Side chains at the interface of a minibinder and a Bacillota transcriptional repressor

The target is a transcriptional repressor from Bacillota, or possibly one domain of it: MVPLLSLDAIVQAVKARGLKITPQRLEILRVLAAAEEPLTAQEILRAVRATQPQVSLDTIYRNLALLTEQGLIGQVNLQNRESARYELQSEGRHHHHMVCLGCGKSFCVELCPSPLTTIRPREDPGFKVVGHAFEVYGYCSNCQ

The starting binder is a helical miniprotein of 63 residues: PSVYDRIDEKFSNVPNDEFYEAFYDFEDYILNDWDASDEERRKALDWLLGHLIVHYEYYVKNQ

Structure prediction before any mutation:
Amino acid sequence: MVPLLSLDAIVQAVKARGLKITPQRLEILRVLAAAEEPLTAQEILRAVRATQPQVSLDTIYRNLALLTEQGLIGQVNLQNRESARYELQSEGRHHHHMVCLGCGKSFCVELCPSPLTTIRPREDPGFKVVGHAFEVYGYCSNCQ
Amino acid sequence: PSVYDRIDEKFSNVPNDEFYEAFYDFEDYILNDWDASDEERRKALDWLLGHLIVHYEYYVKNQ
């Protein structure tokens, strides 16, 4: 089962970041909300073109960059994958992934390791942490 | 950039109180200034209409 945001929740999140509601932006977010796993830009383009056939890959990338910058979506770089993938960002929670080394499937985990915001490099104690990423690797129940 | 890309970029950035001015400017460009076939013009107008529908739904209808 896919945890889905309502359309109203998506619209309010977009507005809260000061972003305009546009057909392309709504459809990108709708596609990501319905997805069972993170998607590449090409997969998003293909899905959006089902209703908006004239959308360009450039428009997709511009929206993905903006939505990532504003924290509405997250970029996921999975081991052994050449293309960046994207998913909706849970408000107030860090999304991390457990990756099956057998089949390549990724599973979303909402875990917030609070010590990561307090980490400072020894060489620059004034370093300001603005984010982090980590992945967990293993084997799903089908690949044991 | 395509006419579709230009429309999308404009309406991603236009303030709501300038929406109709921008909409009519693009409509006029598509109808009168764009060197395109009638079919291409119809497709571009349909694309532009999509931005109007979303604007109405999310910025006008809810008052």

The site has a largely nonpolar side and a polar side. On the first, Val54, Tyr58 and Tyr59 of binder helix 3 cover a patch around target Ile21, while binder His51 and Trp47 extend the contact toward target Gln24 and Gln54. On the second, binder helix 1 presents acidic side chains to target Gln24, Ser56, Thr59 and Arg62. The loop after helix 1 reaches target Lys20.

All structures and binding changes here are computational predictions, not experimental observations. Each trial mutates the parent sequence, meaning the best design up to that point.

1. The mutation is binder His51 to Arg, in helix 3. The histidine rests against target Pro23 and hydrogen-bonds to target Gln24. The predicted effect is a far looser hold on the target, and the parent sequence stays. The variant cannot be placed reliably on the site. A long, charged arginine is probably a poor substitute for a compact ring that packs and bonds at once.

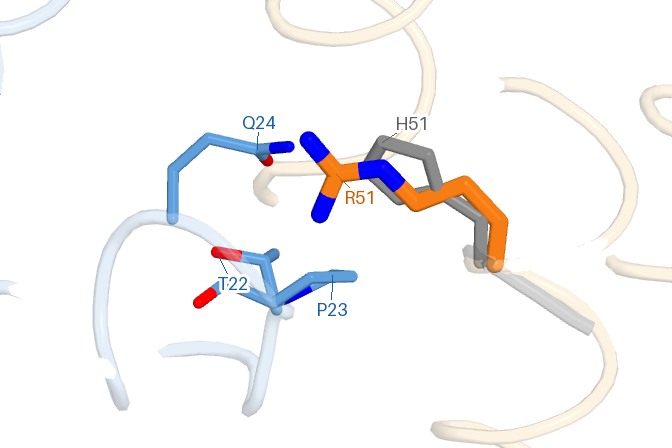
Binder His51 to Arg, overlaid on the parent pose near target Thr22, Pro23 and Gln24, with the old side chain gray, the new one orange and target residues blue. Here and below, any dashes link polar atoms that lie close in one sampled model; the description keeps to bonds found in a majority of the models.

2. Binder Asp8 to His replaces a helix 1 residue that lies against target Gln24 and hydrogen-bonds to it. Swap in histidine and the design is predicted to be a much weaker binder, so Asp8 stays. No dependable bound arrangement emerges. The larger, mostly neutral ring may not fit where a small carboxylate accepts a hydrogen bond.

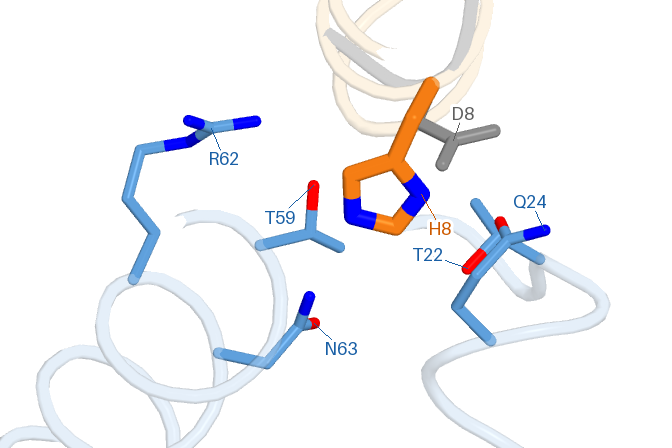
Binder Asp8 to His, overlaid on the parent pose near target Gln24, Thr59 and Arg62.

3. Binder Tyr4 to Gln removes a helix 1 ring that leans on target Gln54. In this variant, predicted recognition of the target is poorer, and the mutation is dropped. Gln4 still touches Gln54 and adds a hydrogen bond to it, while binder His51 gains contact with target Thr22. A bond between flexible amides, competing with water, may be worth less than a broad aromatic face.

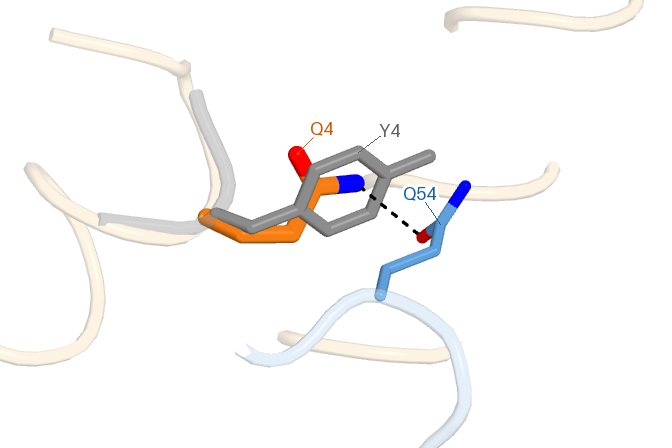
Binder Tyr4 to Gln, beside target Gln54.

4. Three binder mutations come together: Asn16 to Asp, Trp47 to Arg and His51 to Tyr. Asn16 hydrogen-bonds to target Lys20, Trp47 covers target Gln52, Gln54 and Val55, and His51 engages target Pro23 and Gln24. Once all three are made, the binder is expected to bind far more loosely, and none is kept. The variant's placement is too uncertain to assign contacts. Disturbing two packed rings is a plausible cause, but no single mutation can be blamed.

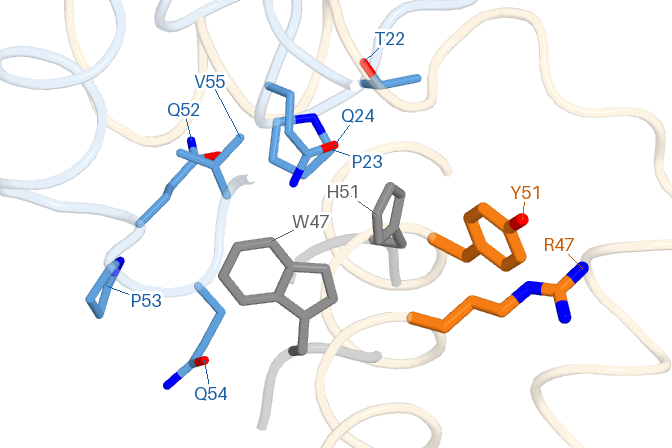
Binder Trp47 to Arg and His51 to Tyr, overlaid on the parent pose near target Pro23, Gln24, Gln52, Gln54 and Val55.

5. Binder Ser12 to Glu alters a helix 1 residue that only grazes target Lys20, Thr22 and Arg25. After this mutation, the binder is predicted to bind tighter, and Glu12 enters the parent sequence. It forms a salt bridge with target Arg62 and a hydrogen bond with target Asn63, so its reach and charge probably explain the gain. Nearby, binder Asp8 settles against target Thr59 and binder Glu9 against Arg62, although binder Asp5 now sits near the like charge of target Asp58.

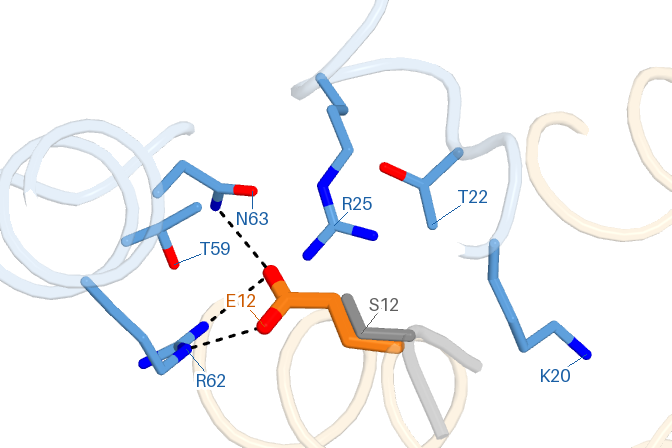
Binder Ser12 to Glu, with target Lys20, Thr22, Arg25, Arg62 and Asn63.

6. The mutation is binder Glu12 to Ala, at the residue bonded to target Arg62 and Asn63. The computed effect is a looser hold, so Glu12 remains. Alanine only brushes target Lys20, Thr22 and Arg25, and the neighboring adjustments in helix 1 are undone. Its resemblance to serine supports the idea that a short, neutral side chain cannot reach the useful partners.

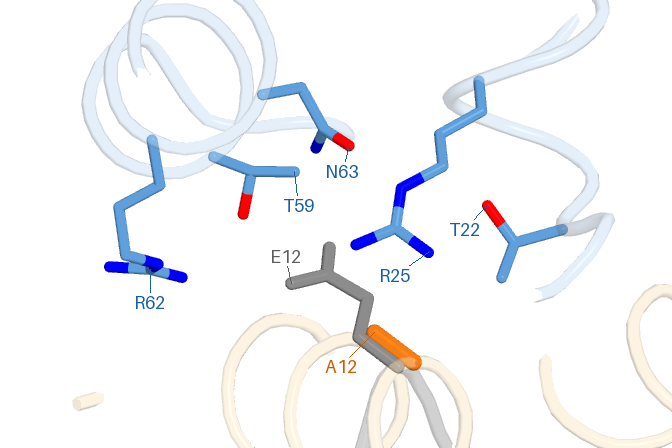
Binder Glu12 to Ala, with target Thr22, Arg25, Arg62 and Asn63.

7. Binder Asp5 to Glu, Glu9 to Gly and Phe11 to Leu all fall in helix 1. In the parent sequence, Asp5 hydrogen-bonds to target Ser56 and Thr59 and pairs with target Arg62. Glu9 lies against that arginine, and Phe11 skims target Lys20 and Thr22. Swap in all three and predicted binding is far weaker, so the set is discarded. Glu5 keeps only the Ser56 bond and remains near target Asp58, while Gly9 and Leu11 scarcely reach the target. Binder Glu12 also loses its bond to target Asn63. The polar network appears to fray, and glycine may destabilize the helix, but these effects cannot be separated.

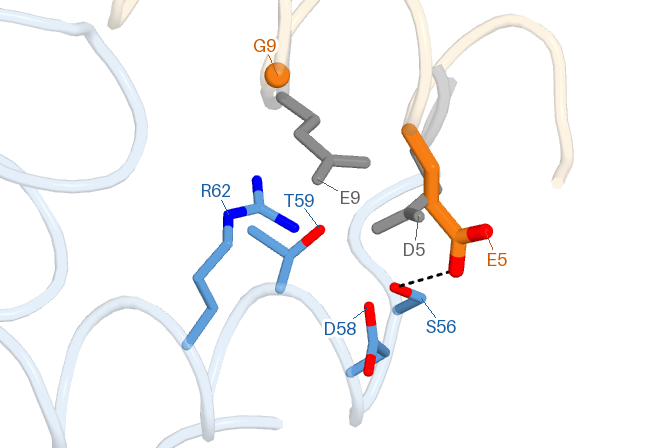
Binder Asp5 to Glu and Glu9 to Gly, with target Ser56, Asp58, Thr59 and Arg62.

8. Binder Glu9 to Asp shortens the side chain lying against target Arg62 while preserving its charge. In this variant, modelled recognition is poorer, and Glu9 stays. Asp9 hardly meets the arginine, and binder Asp8 loses its packing against target Thr59. Negative charge alone seems insufficient without close contact.

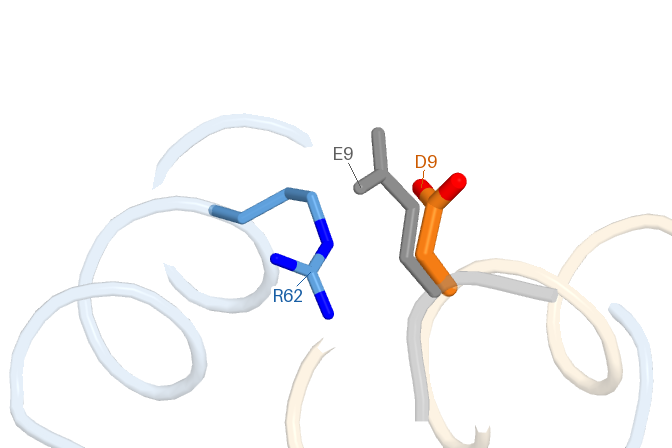
Binder Glu9 to Asp, beside target Arg62.

9. Binder Asn16 to Trp changes a loop residue that hydrogen-bonds to target Lys20. Once tryptophan is in place, the binder is predicted to bind more loosely, so Asn16 is retained. Trp16 finds no lasting contact, and binder Asp8 loses its hydrogen bond to target Gln24. The indole has no oxygen to accept a bond from lysine, and its bulk apparently offers nothing in return.

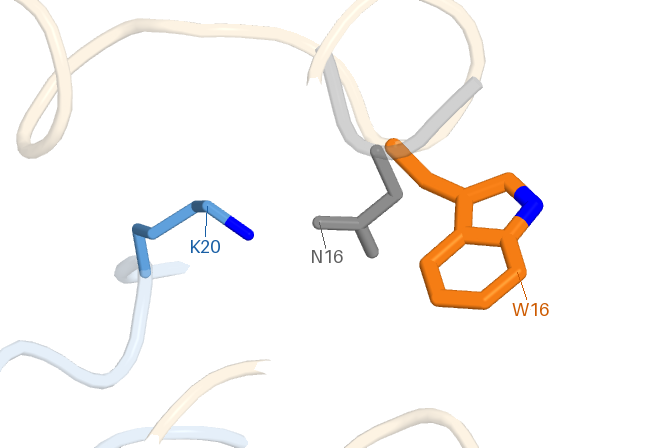
Binder Asn16 to Trp, with target Lys20.

10. Binder Glu9 to Thr puts a small, neutral residue in place of the acid resting on target Arg62. After this mutation, the binder is expected to bind about as before, and the parent sequence is unchanged. Thr9 hydrogen-bonds to Arg62. Taken with the aspartate result, this suggests that engaging the arginine matters more at position 9 than carrying a charge.

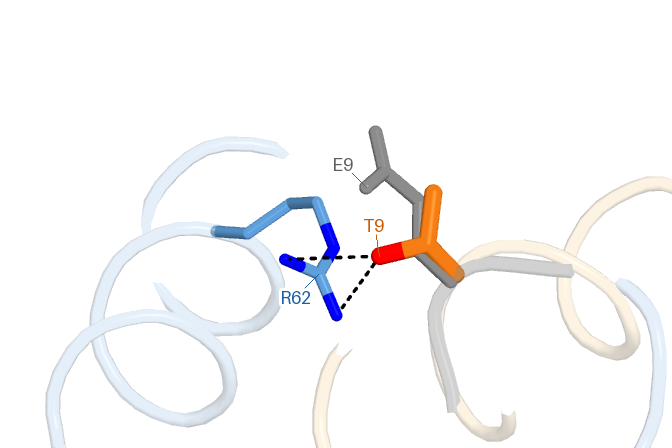
Binder Glu9 to Thr, beside target Arg62.

11. The mutation is binder Trp47 to Tyr, where the helix 3 indole covers target Gln52, Gln54 and Val55. The predicted effect is a tighter hold, and Tyr47 joins the parent sequence. Tyrosine gives up Gln52, keeps the other two contacts and hydrogen-bonds to target Gln24. Elsewhere, binder Glu9 gains a salt bridge with target Arg62 and binder Glu12 meets target Arg25, while binder Asp5 loses its bond to target Thr59. The likely advantage is a ring that still packs while delivering a hydroxyl to a polar partner.

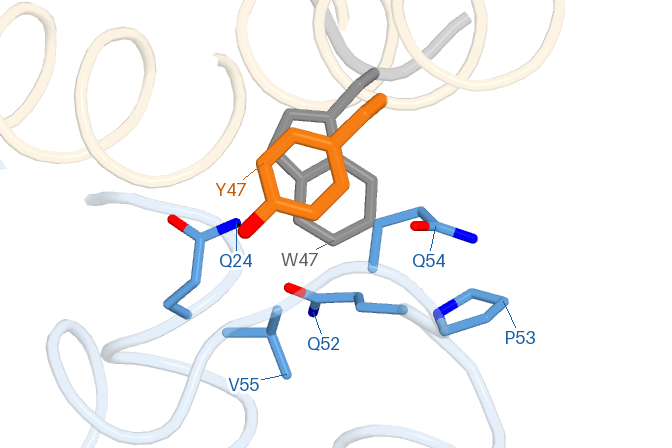
Binder Trp47 to Tyr, with target Gln24, Gln52, Gln54 and Val55.

12. Binder Lys43 to Glu reverses a charge in helix 3, at a residue in only glancing contact with target Gln54. Swap in glutamate and the design is predicted to bind much like the parent sequence, which keeps Lys43. Glu43 is equally peripheral. The contacts just gained by binder Glu9 and Glu12 disappear, which suggests that they contribute little.

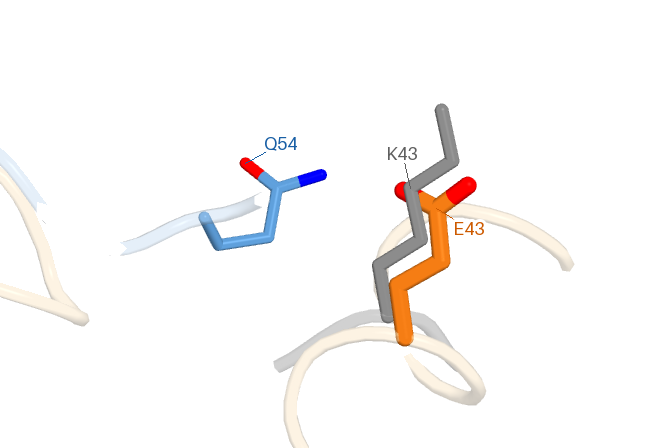
Binder Lys43 to Glu, near target Gln54.

13. Binder Tyr4 to Phe removes the hydroxyl from the ring leaning on target Gln54. In this variant, computed recognition is intact but no better, so the mutation is not carried forward here. Phe4 makes the same contact. Together with the glutamine result, this points to the ring as the useful part.

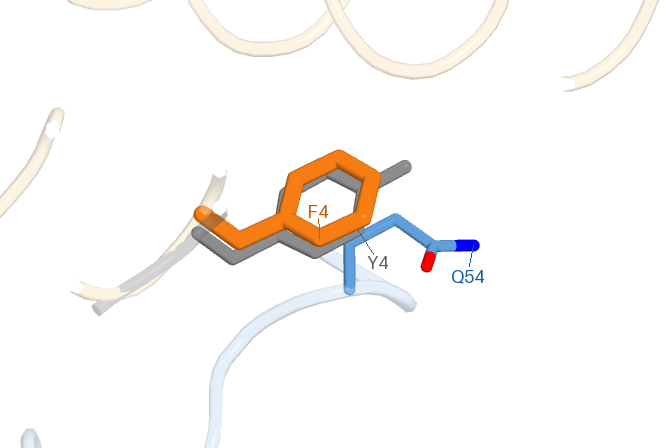
Binder Tyr4 to Phe, beside target Gln54.

14. Binder Ile30 to Leu affects a helix 2 residue with no persistent target contact. Once leucine is in place, the binder is predicted to bind about as before, and Ile30 stays. Leu30 does not engage the target either, and such a conservative exchange presumably leaves the fold undisturbed.

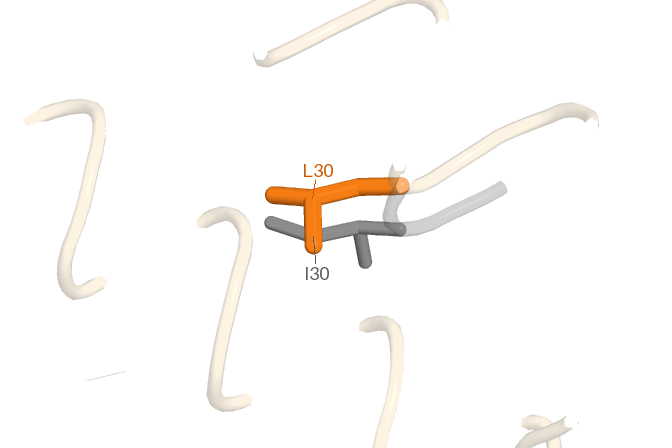
Binder Ile30 to Leu, with no target residue close enough to draw.

15. Binder Tyr47 to Asn replaces the residue that bonds to target Gln24 and lies over target Gln54 and Val55. After this mutation, the binder is expected to bind far more loosely, so Tyr47 remains. No trustworthy complex is obtained. Asparagine can form hydrogen bonds, but it is probably too short to reach Gln24 and too small to replace the ring's packing.

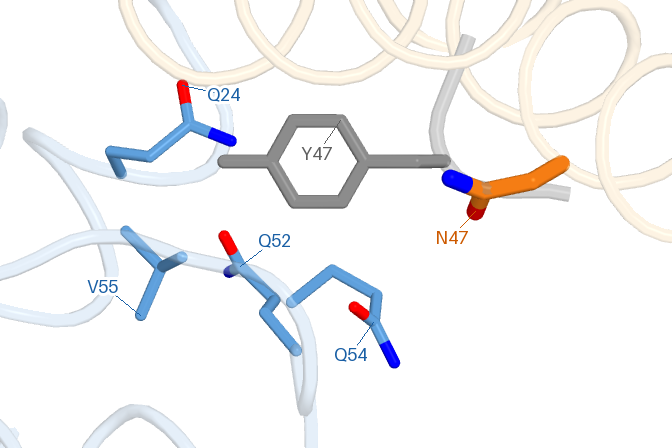
Binder Tyr47 to Asn, overlaid on the parent pose near target Gln24, Gln54 and Val55.

16. The mutations are binder Tyr4 to Phe, Glu18 to Val and Leu52 to Glu. Tyr4 touches target Gln54, whereas Glu18 in the loop and Leu52 in helix 3 have no consistent target partner. The modelled effect is a tighter hold, and all three enter the parent sequence. Phe4 keeps its contact, Val18 and Glu52 gain none, and binder Glu12 loses its packing against target Arg25. The contacts do not explain the gain. Since Phe4 alone is neutral, the cause presumably involves one or both of the other mutations.

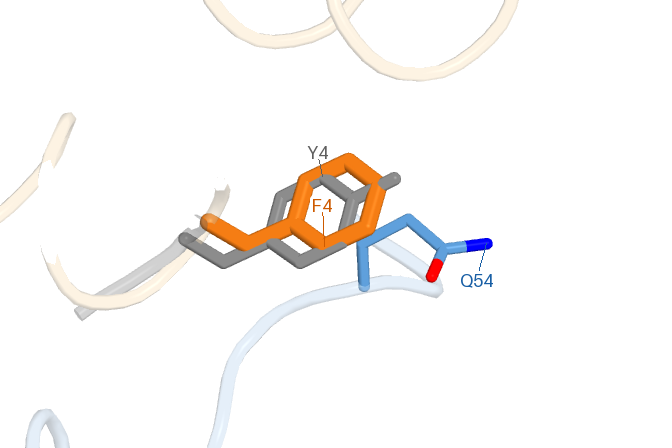
Binder Tyr4 to Phe, shown with target Gln54.

17. Binder Tyr47 to Ala trims the side chain that meets target Gln24, Gln54 and Val55 to a methyl group. Swap in alanine and the design is predicted to be a much weaker binder, so the parent sequence stands. Its position on the target is uncertain. As with asparagine, loss of the aromatic surface is the likely cause.

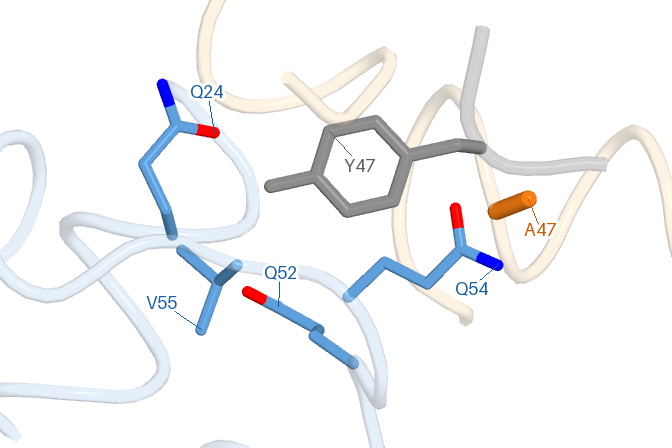
Binder Tyr47 to Ala, with target Gln24, Gln52, Gln54 and Val55.

The best design overall comes from trial 16: PSVFDRIDEKFENVPNDVFYEAFYDFEDYILNDWDASDEERRKALDYLLGHEIVHYEYYVKNQ

It carries Tyr4 to Phe, Ser12 to Glu, Glu18 to Val, Trp47 to Tyr and Leu52 to Glu. Its interface is modelled with confidence, and it is predicted to bind far better than the starting binder.

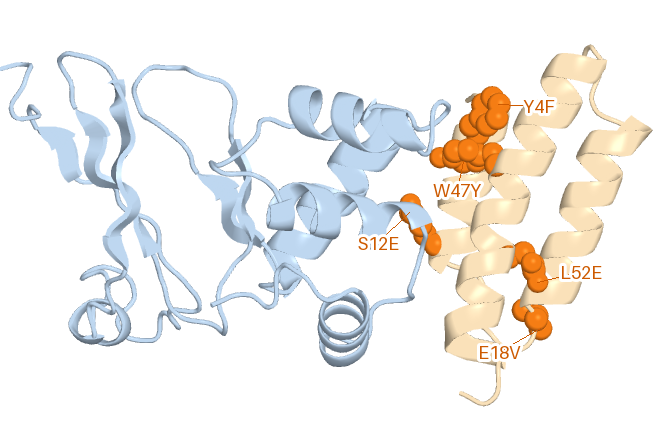
The whole final complex, with the target pale blue, the binder pale orange and side chains that differ from the start as orange spheres.

The predictions favor a binder that surrounds target Gln24 with hydrogen-bonding partners, here Asp8, Tyr47 and His51. They also favor aromatic rings against target Gln54: Phe or Tyr at binder position 4, and Tyr ahead of Trp at position 47. Binder Val54, Tyr58 and Tyr59 cover the patch around target Ile21 in both the starting and final designs, although no trial tests them.

On the polar side, the predictions favor Glu at binder position 12, which reaches target Arg62 and Asn63, and Glu or Thr at position 9 to stay in touch with that arginine. Binder Asn16 supplies a bond to target Lys20, and binder Asp5, never mutated alone, one to target Ser56. Binder positions 30 and 43 tolerate the substitutions tried, while Val18 and Glu52 belong to a favorable combination whose basis is unclear.

The binder changes to avoid, by these predictions, are small nonaromatic residues at position 47, Arg at 51 and His at 8, all of which carry large penalties. Losing the ring at 4, shortening Glu9 to Asp or Glu12 to Ala, and placing Trp at 16 are also disfavored.